Designing a minibinder for a nuclear transport factor 2 family protein

The target is a nuclear transport factor 2 family protein from Mucilaginibacter sp.

Target sequence: MKKLTGLLLILSLFTVTAFAQSADQKAVAKQIEALRKAMIAGDRAALNSLTLPDLHYAHSMDVIQTRSGFVDSLATKTWTFTKIIITKQEIHVSGNTATVTHRLYGDIKNVGKDAAKTALGVMQVWKKVNGKWLLLARSAYKLMPPNDVPPAQ

Starting binder sequence: DLVIKILILQIKILIKQFNEAAKDIRDSAKDIAKASGNKGLAKEEKEDAEEIIEDLKKEPEAQVSLLISMIKSLENQ

Predicted complex (target, then binder):
Amino acid sequence: MKKLTGLLLILSLFTVTAFAQSADQKAVAKQIEALRKAMIAGDRAALNSLTLPDLHYAHSMDVIQTRSGFVDSLATKTWTFTKIIITKQEIHVSGNTATVTHRLYGDIKNVGKDAAKTALGVMQVWKKVNGKWLLLARSAYKLMPPNDVPPAQ
Amino acid sequence: DLVIKILILQIKILIKQFNEAAKDIRDSAKDIAKASGNKGLAKEEKEDAEEIIEDLKKEPEAQVSLLISMIKSLENQ
């Protein structure tokens, strides 16, 4: 009797906690997809809506941009992503902070440069502010062979 | 019974959590869609939000069903 009642209460706490975690992970995944689309579109206002003012955006080539630098580069098409594929995404939520790792395979066309491909390991930090998950930090490194090959179409 | 009352409270908390998560997801999509200068992206953001909410709904439905089963088990003792 007491042991079964204790187990039922413990199980009920896990169900409530599991849902809260699952809801946050799905919300972060939605924001990552929105960010992917906004980056391809070069949509200034969407990019601003997805990021925090104090964003630190670190490129794989040791270039760090503020939010305005990141948004301006894409909106003016100084940097253009024509395709972005995300694979191997893992999202870990701790309270109002989420850490994300994934692989990014991009087709890029930068001003004054030939079209190119990039293959990156990416780490992101997202923060929940007033119910909304916004990008706080992003860092990337170049993937080494054989992991630098994008998945089949 | 105090245990049953706790389980009923947890059902109410779960429903409230879903409603708040759904509202937050919709509000986030609405902010992006309203800000976007691209009507295609704006439409996709709203549609993506509703697809995620519908998928998310399945979890609290299953969890509430489990909690109701626990309550019924205790009532039959």
């Amino acid at each position: 009797m007491k042991k079964l009642t204790g187990l039922l209460l413990i199980l009920s706490l896990f169900t409530v906690t599991a849902f809260a975690q699952s809801a946050d992970q799905k919300a972060v995944a939605k924001q990552i997809e929105a960010l992917r689309k906004a980056m391809i579109a070069g949509d200034r206002a969407a990019l601003n809506s997805l990021t925090l003012p104090d964003l630190h955006y670190a490129h794989s080539m040791d270039v760090i941009q503020t939010r305005s630098g990141f948004v301006d580069s894409l909106a003016t098409k100084t940097w253009t992503f024509t395709k972005i594929i995300i694979t191997k995404q893992e999202i870990h939520v701790s309270g109002n902070t989420a850490t994300v790792t994934h692989r990014l395979y991009g087709d890029i066309k930068n001003v004054g440069k030939d079209a190119a491909k990039t293959a990156l390991g990416v780490m992101q930090v997202w923060k929940k502010v007033n119910g909304k998950w916004l990008l706080l930090a992003r860092s990337a490194y170049k993937l080494m062979p054989p992991n630098d090959v994008p998945p089949a179409q | 019974d105090l245990v049953i009352k706790i389980l009923i409270l947890q059902i109410k908390i779960l429903i409230k959590q879903f409603n708040e998560a759904a509202k937050d997801i919709r509000d986030s999509a609405k902010d992006i869609a309203k800000a976007s200068g691209n009507k295609g992206l704006a439409k996709e953001e709203k549609e993506d939000a509703e697809e995620i909410i519908e998928d998310l709904k399945k979890e609290p439905e299953a969890q509430v069903s489990l909690l109701i089963s626990m309550i019924k088990s205790l009532e039959n003792q």

Every structure and outcome here is a computer prediction, and none comes from an experiment.

1. Q: With the starting binder as the baseline, would swapping it for the Phe18→Tyr/Asp24→Asn/Leu41→Phe/Gln63→Ala candidate improve predicted binding? A: No, it is a large setback. In the baseline, binder Phe18 rests against target Phe19, while binder Asp24, Leu41 and Gln63 meet target Gly131, the Lys37/Asp43 pair and Thr15, respectively. The candidate has no reliable placement on the target, so its contacts cannot show which change is responsible.

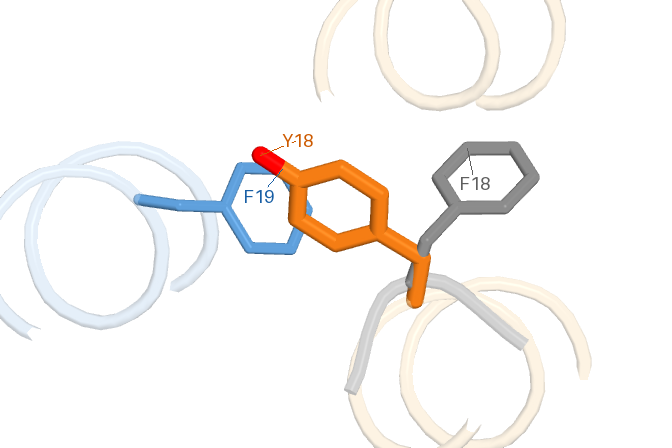
Phe18→Tyr near target Phe19, overlaid on the baseline's pose, with the old side chain gray, the new one orange and target residues blue. Each close-up shows one of several predicted models, with close polar atoms joined by dashes; the text follows the consensus of the predictions, so the two can differ.

2. Q: Would Gln10→Asn/Phe18→Ile/Asp24→Thr/Glu45→Leu disrupt predicted binding? A: Yes, severely, and the binding mode becomes uncertain. Binder Gln10 hydrogen-bonds to target Ser12, which the shorter asparagine may not reach. Leucine cannot keep binder Glu45's salt bridge to target Lys30, and isoleucine removes an aromatic neighbor of target Phe19. Any of these could contribute.

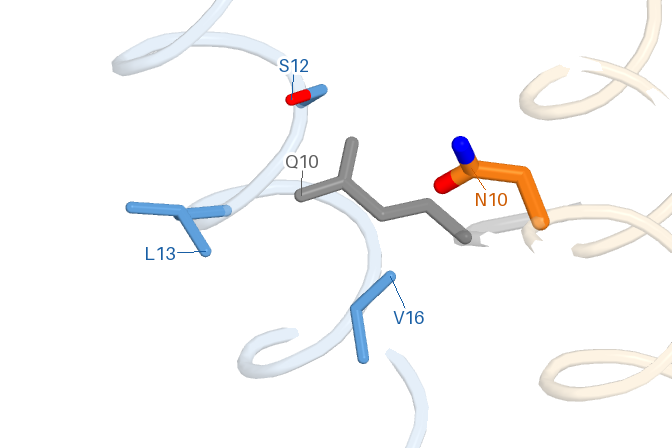
Gln10→Asn overlaid on the baseline's pose, with target Ser12, Leu13 and Val16.

3. Q: True or false: Asp48→Asn/Glu59→Met/Leu67→Phe/Leu74→Phe strengthens predicted binding. A: False; it becomes much weaker, with no dependable pose. The changes remove the charge that pairs binder Asp48 with target Lys37 and the carboxylate through which binder Glu59 hydrogen-bonds to target Ser22. They also put rings where leucines only graze target Thr5, Leu8 and Ser12. Lost polar contacts and crowding are both plausible causes.

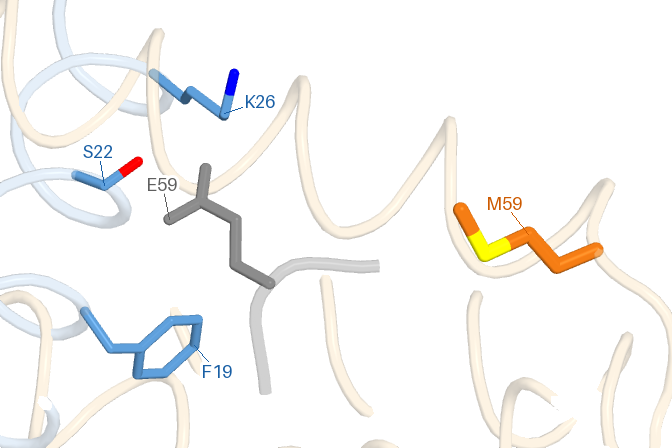
Glu59→Met overlaid on the baseline's pose, with target Phe19, Ser22 and Lys26.

4. Q: If Gly37→Lys were the only difference from the baseline, would predicted binding remain the same? A: No, it would fall sharply, leaving no trustworthy pose. Binder Gly37 only brushes target Asp43, so its contacts do not explain the loss. It sits in the loop between the binder's helices, where the turn may need a backbone shape that glycine adopts more easily than other residues.

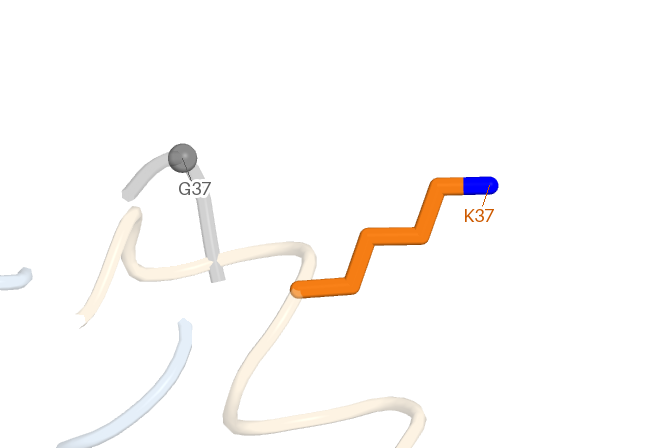
Gly37→Lys overlaid on the baseline's pose, with no target residue near enough to draw.

5. Q: Up, down or flat: predicted binding after Asp27→Phe/Ala29→Val/Glu45→Arg/Gln77→His? A: Far down, with the complex unresolved. Arginine replaces binder Glu45's salt bridge with a positive charge facing target Lys30, which makes repulsion a reasonable suspect. The other changes are not cleared: binder Asp27 and Ala29 skim target Lys132 and Lys30, and the terminal Gln77 meets target Met1.

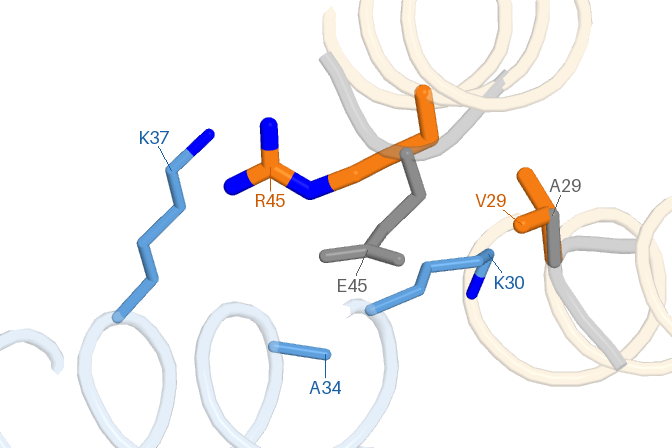
Glu45→Arg/Ala29→Val overlaid on the baseline's pose, with target Lys30, Ala34 and Lys37.

6. Q: Would replacing the baseline with the Leu14→Ile/Asp24→Gly/Gly37→Tyr/Leu41→Trp candidate improve predicted binding? A: No, it is a major setback and yields no credible pose. The binder again loses its loop glycine, which could be enough. Glycine at 24 and a branched isoleucine at 14 may also weaken its first helix, and tryptophan may be too bulky beside target Lys37 and Asp43.

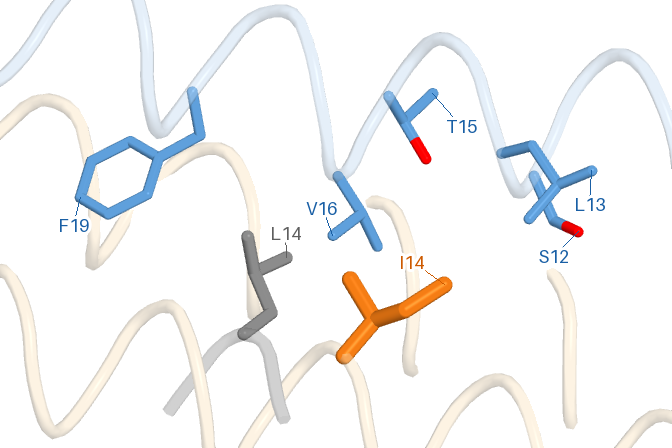
Leu14→Ile overlaid on the baseline's pose, with target Thr15, Val16 and Phe19 among the residues drawn.

7. Q: Is Ile6→Glu/Gly37→Glu/Leu41→Ile/Glu59→Asp expected to disrupt binding? A: Yes, badly, and the binder has no clear placement. Glutamate puts a charge where binder Ile6 lies against the hydrophobic target Leu9, and aspartate shortens the side chain that reaches target Ser22. With binder Gly37 also replaced, there are several possible causes.

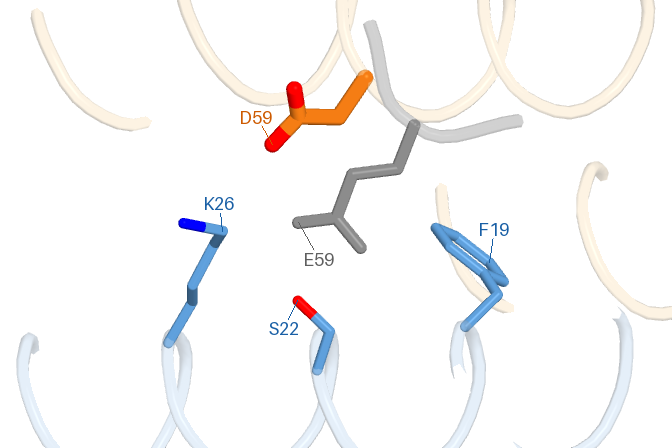
Glu59→Asp overlaid on the baseline's pose, with target Phe19, Ser22 and Lys26.

8. Q: True or false: Val3→Leu/Asp24→Asn/Lys30→Glu/Leu41→Phe strengthens predicted binding. A: True, it improves, and this candidate becomes the baseline. Binder Phe41 keeps leucine's contact with target Lys37 and trades target Asp43 for Ala38 and Ala46, a nonpolar surface that should suit a ring. Binder Leu3 keeps target Thr5 but loses Leu9, binder Asn24 stays against target Gly131, and binder Glu30 has no consistent partner. Binder Ile25 also gains target Ala27.

The ring is an appealing explanation, but the credit belongs to the set. Since Asp24→Asn and Leu41→Phe were also in candidate 1, suspicion there shifts toward Phe18→Tyr or Gln63→Ala.

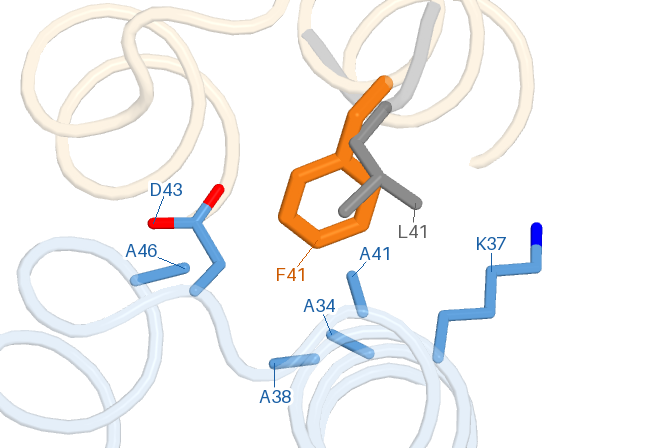
Leu41→Phe with target Lys37, Ala38, Asp43 and Ala46 among the residues drawn.

9. Q: If Glu59→Asp were the only difference from the baseline, would predicted binding hold steady? A: No, it would drop steeply, and the pose becomes unreliable. Binder Glu59, in the second helix, lies against target Phe19 and hydrogen-bonds to target Ser22. Aspartate keeps the charge but is a carbon shorter and less suited to a helix. Together with the methionine in candidate 3, this suggests the site needs both reach and a polar tip.

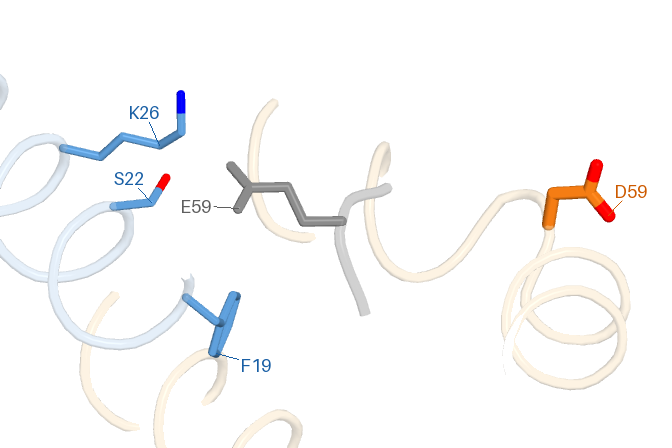
Glu59→Asp overlaid on the baseline's pose, beside target Phe19, Ser22 and Lys26.

10. Q: Up, down or flat: modelled binding after Phe41→Leu/Glu45→Asp/Ala49→Asp/Gln63→Asn? A: Down by a wide margin, with no settled pose. The binder gives up its ring over target Ala38 and Ala46 and shortens the side chains that reach target Lys30 and Thr15. Binder Asp49 adds an acid near target Lys30, but any attraction apparently fails to compensate.

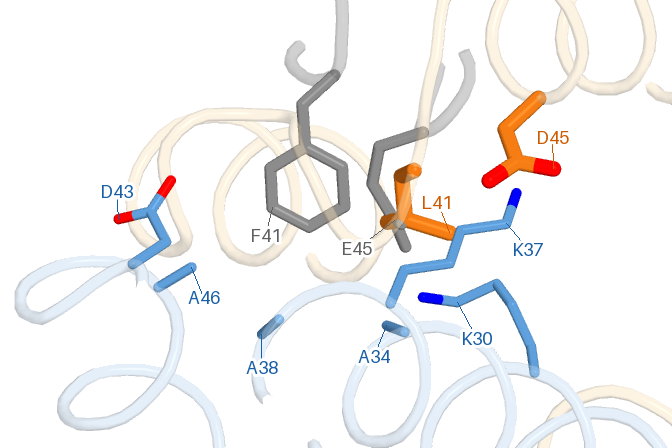
Phe41→Leu/Glu45→Asp overlaid on the baseline's pose, with target Lys30, Lys37, Ala38 and Ala46.

11. Q: Would exchanging the baseline for the Ala29→Val candidate improve predicted binding? A: No, it is a setback. Binder residue 29 only grazes target Lys30 in either form, but contacts shift around it. Binder Ile25 loses target Ala27 and Lys30, and binder Phe41 loses target Ala46, although binder Glu45 gains a salt bridge to target Lys37. The branched valine may nudge the binder's helices out of their close fit.

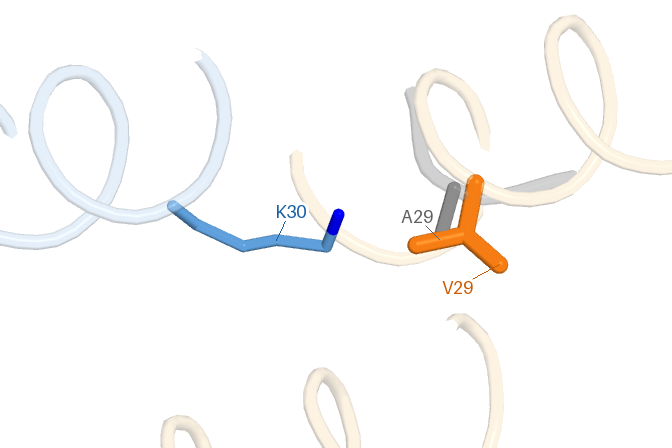
Ala29→Val beside target Lys30.

12. Q: Would Ala21→Gly/Phe41→Leu/Glu45→Gln/Leu56→Tyr disrupt modelled binding? A: Yes, heavily, and no convincing complex forms. Binder Leu56 nestles among target Phe19, Ala23 and Lys26, where tyrosine may not fit. Glycine could loosen the binder's first helix near target Ala23, while the ring at 41 and the charge at 45 also go. These effects cannot be separated.

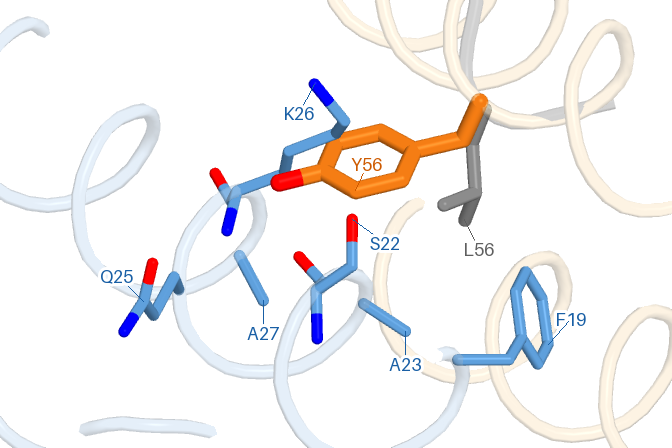
Leu56→Tyr overlaid on the baseline's pose, with target Phe19, Ala23 and Lys26 among the residues drawn.

13. Q: True or false: Ala29→Ser/Ile32→Thr/Ser36→Arg/Ala49→Met strengthens computed binding. A: False; it weakens greatly, and the placement is uncertain. Threonine offers target Leu50 less hydrophobic surface than binder Ile32 does. Arginine could in principle pair with target Asp43, but may be too long to replace the hydrogen bond from binder Ser36. Both alanines skirting target Lys30 change too, so no single cause stands out.

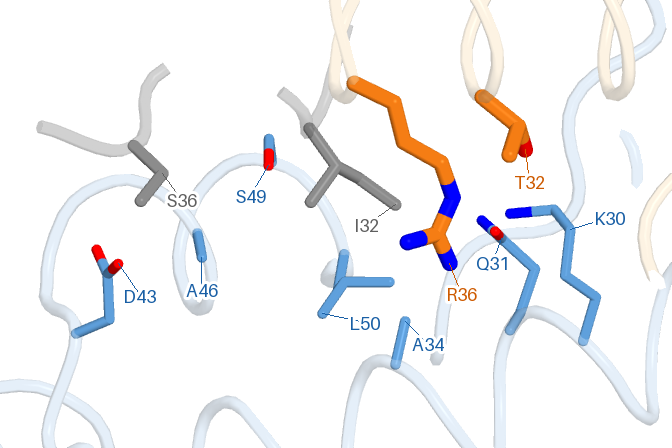
Ile32→Thr/Ser36→Arg overlaid on the baseline's pose, with target Asp43, Ala46 and Leu50 among the residues drawn.

14. Q: If Glu45→Gln/Ala49→Gly/Gln63→Asp/Leu74→Ile were all that differed from the baseline, would predicted binding stay the same? A: No, it would decrease greatly, without a dependable pose. Binder Glu45 loses the charge that pairs with target Lys30, and an acid replaces binder Gln63 beside target Thr15. Binder Leu74 has no persistent target contact here. Glycine and aspartate both favor helices poorly, so a less stable second helix is one possible explanation.

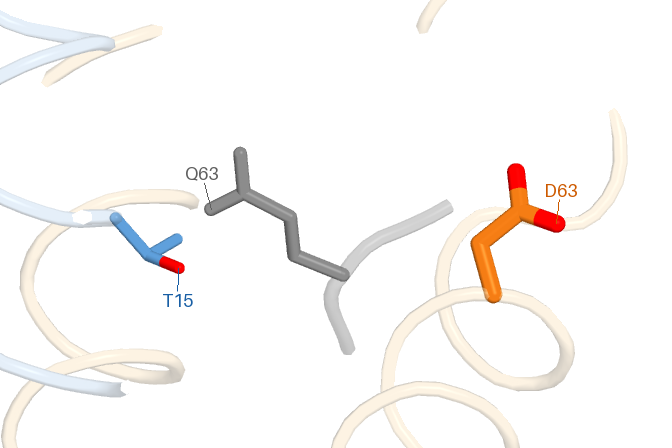
Gln63→Asp overlaid on the baseline's pose, beside target Thr15.

15. Q: Up, down or flat: predicted binding after Leu14→Met? A: Flat, so the baseline stays. Binder Leu14 touches target Val16, whereas methionine finds no regular partner. Elsewhere, binder Ser28 gains a hydrogen bond to target Gln31 and a contact with target Lys132. The gains may offset the loss, or the Val16 contact may matter little.

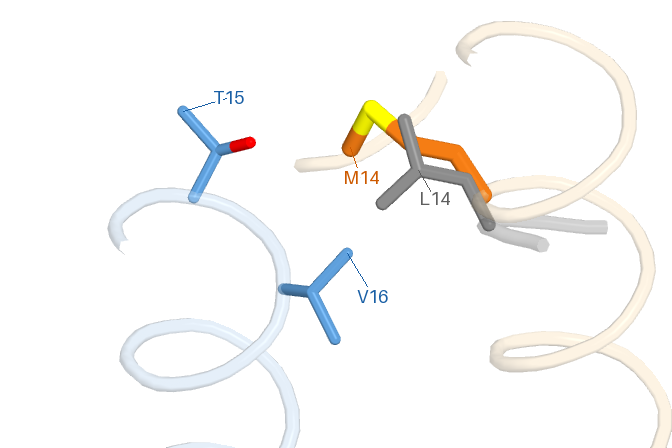
Leu14→Met with target Thr15 and Val16.

16. Q: Would swapping the baseline for the Ile6→Val/Glu45→Asp/Glu59→Ser/Met70→Lys candidate improve predicted binding? A: No, it is a large step back, with the binding mode left in doubt. Serine shortens binder Glu59 even more than aspartate does, fitting the idea that this position needs reach. Lysine also brings a charge to where binder Met70 meets target Leu8, and the side chains near target Leu9 and Lys30 shrink.

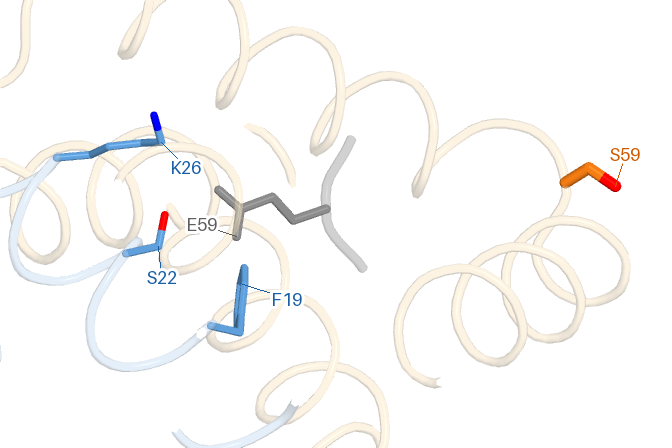
Glu59→Ser overlaid on the baseline's pose, with target Phe19, Ser22 and Lys26.

17. Q: Would Pro60→Ala disrupt predicted binding? A: No, it enhances it greatly, and this candidate becomes the baseline. Binder residue 60 touches target Phe19 both before and after. Farther along the second helix, binder Leu67 gains target Ser12 and binder Met70 gains target Leu11, while in the first helix Ser28 hydrogen-bonds to target Gln31. Binder Ile25 loses target Lys30, and binder Asp55 loses its salt bridge to target Lys26.

Proline lacks the backbone NH needed for helical hydrogen bonding. Alanine probably lets the second helix form more regularly and lie closer along the target.

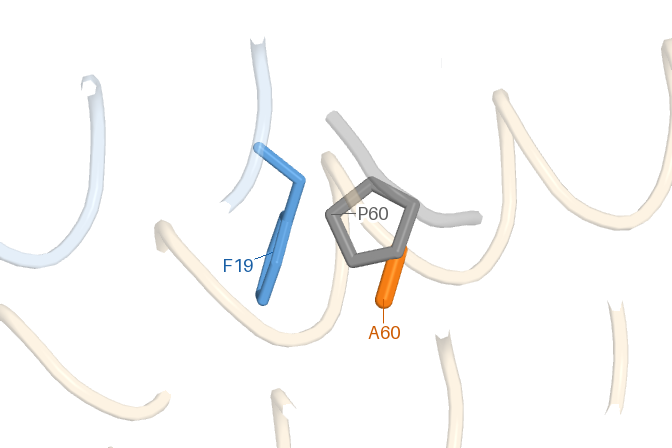
Pro60→Ala beside target Phe19.

18. Q: True or false: Asp31→Glu/Phe41→Tyr/Glu45→Gln/Gln63→Ser strengthens predicted binding. A: True, it improves, and the changes are carried forward. Binder Tyr41 keeps the contacts with target Lys37 and Ala46 and adds a hydrogen bond to the backbone of target Ala34. The longer binder Glu31 retains the salt bridge to target Lys132 and now also rests against that residue. Binder Gln45 replaces the salt bridge to target Lys30 with a hydrogen bond, and binder Ser63 only skims target Thr15. Binder Glu44 and Met70 gain contacts with target Lys37 and Ser12, respectively, while binder Asp48 loses its salt bridge to target Lys37.

No change is isolated, but Glu45→Gln is tolerated here, suggesting that the losses in candidates 12 and 14 owe more to the changes accompanying it.

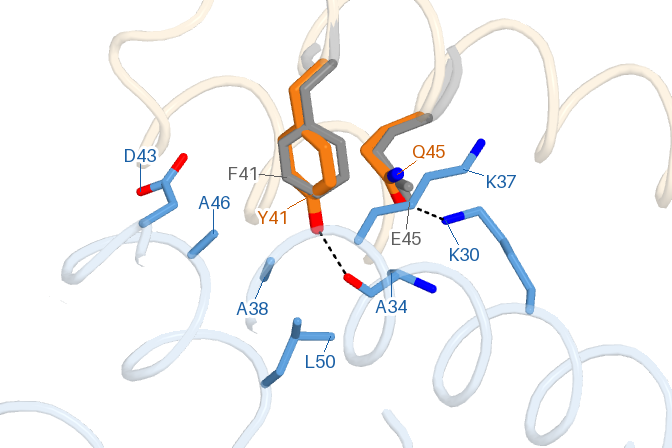
Phe41→Tyr/Glu45→Gln with target Lys30, Ala34, Lys37 and Ala46 among the residues drawn.

Candidate 18 is the best design overall, predicted to bind far better than the starting binder and with a confidently modelled interface.

Final binder sequence: DLLIKILILQIKILIKQFNEAAKNIRDSAEEIAKASGNKGYAKEQKEDAEEIIEDLKKEAEASVSLLISMIKSLENQ

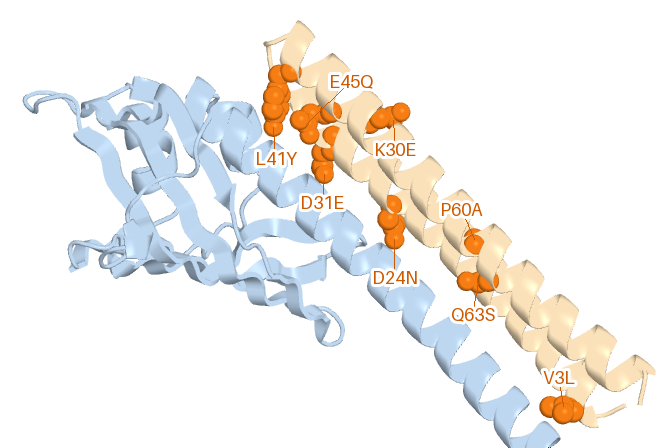
The whole final complex, with the target pale blue, the binder pale orange and side chains that differ from the start shown as orange spheres.

The predictions favor two well-formed binder helices covering the target's long nonpolar stretch. Target Phe19 is the hub, surrounded by binder Leu14, Gln17, Phe18, Leu56, Glu59 and Ala60. Hydrophobic binder residues 3, 67, 70 and 74 cover target Thr5, Leu8, Leu9, Leu11 and Ser12, and binder Ile32 meets target Leu50. The clearest evidence comes from single changes, which favor alanine over proline at binder position 60, glutamate over aspartate at 59, glycine over lysine at 37 and alanine over valine at 29.

Changes made in groups give less certain support for an aromatic ring at binder position 41, with tyrosine reaching the backbone of target Ala34, for glutamate at 31 facing target Lys132, and for glutamine or glutamate at 45 facing target Lys30. The best design also keeps hydrogen bonds from binder Gln10, Ser28 and Ser36 to target Ser12, Gln31 and Asp43, and salt bridges from binder Glu44 and Glu59 to target Lys37 and Lys26. Not every salt bridge seems necessary, since those from binder Asp48 and Asp55 disappear as the design improves.

The predictions argue against interrupting the binder's second helix, replacing its loop glycine, shortening Glu59 or crowding position 29. More tentatively, they disfavor charges against the target's leucines and a positive side chain facing target Lys30.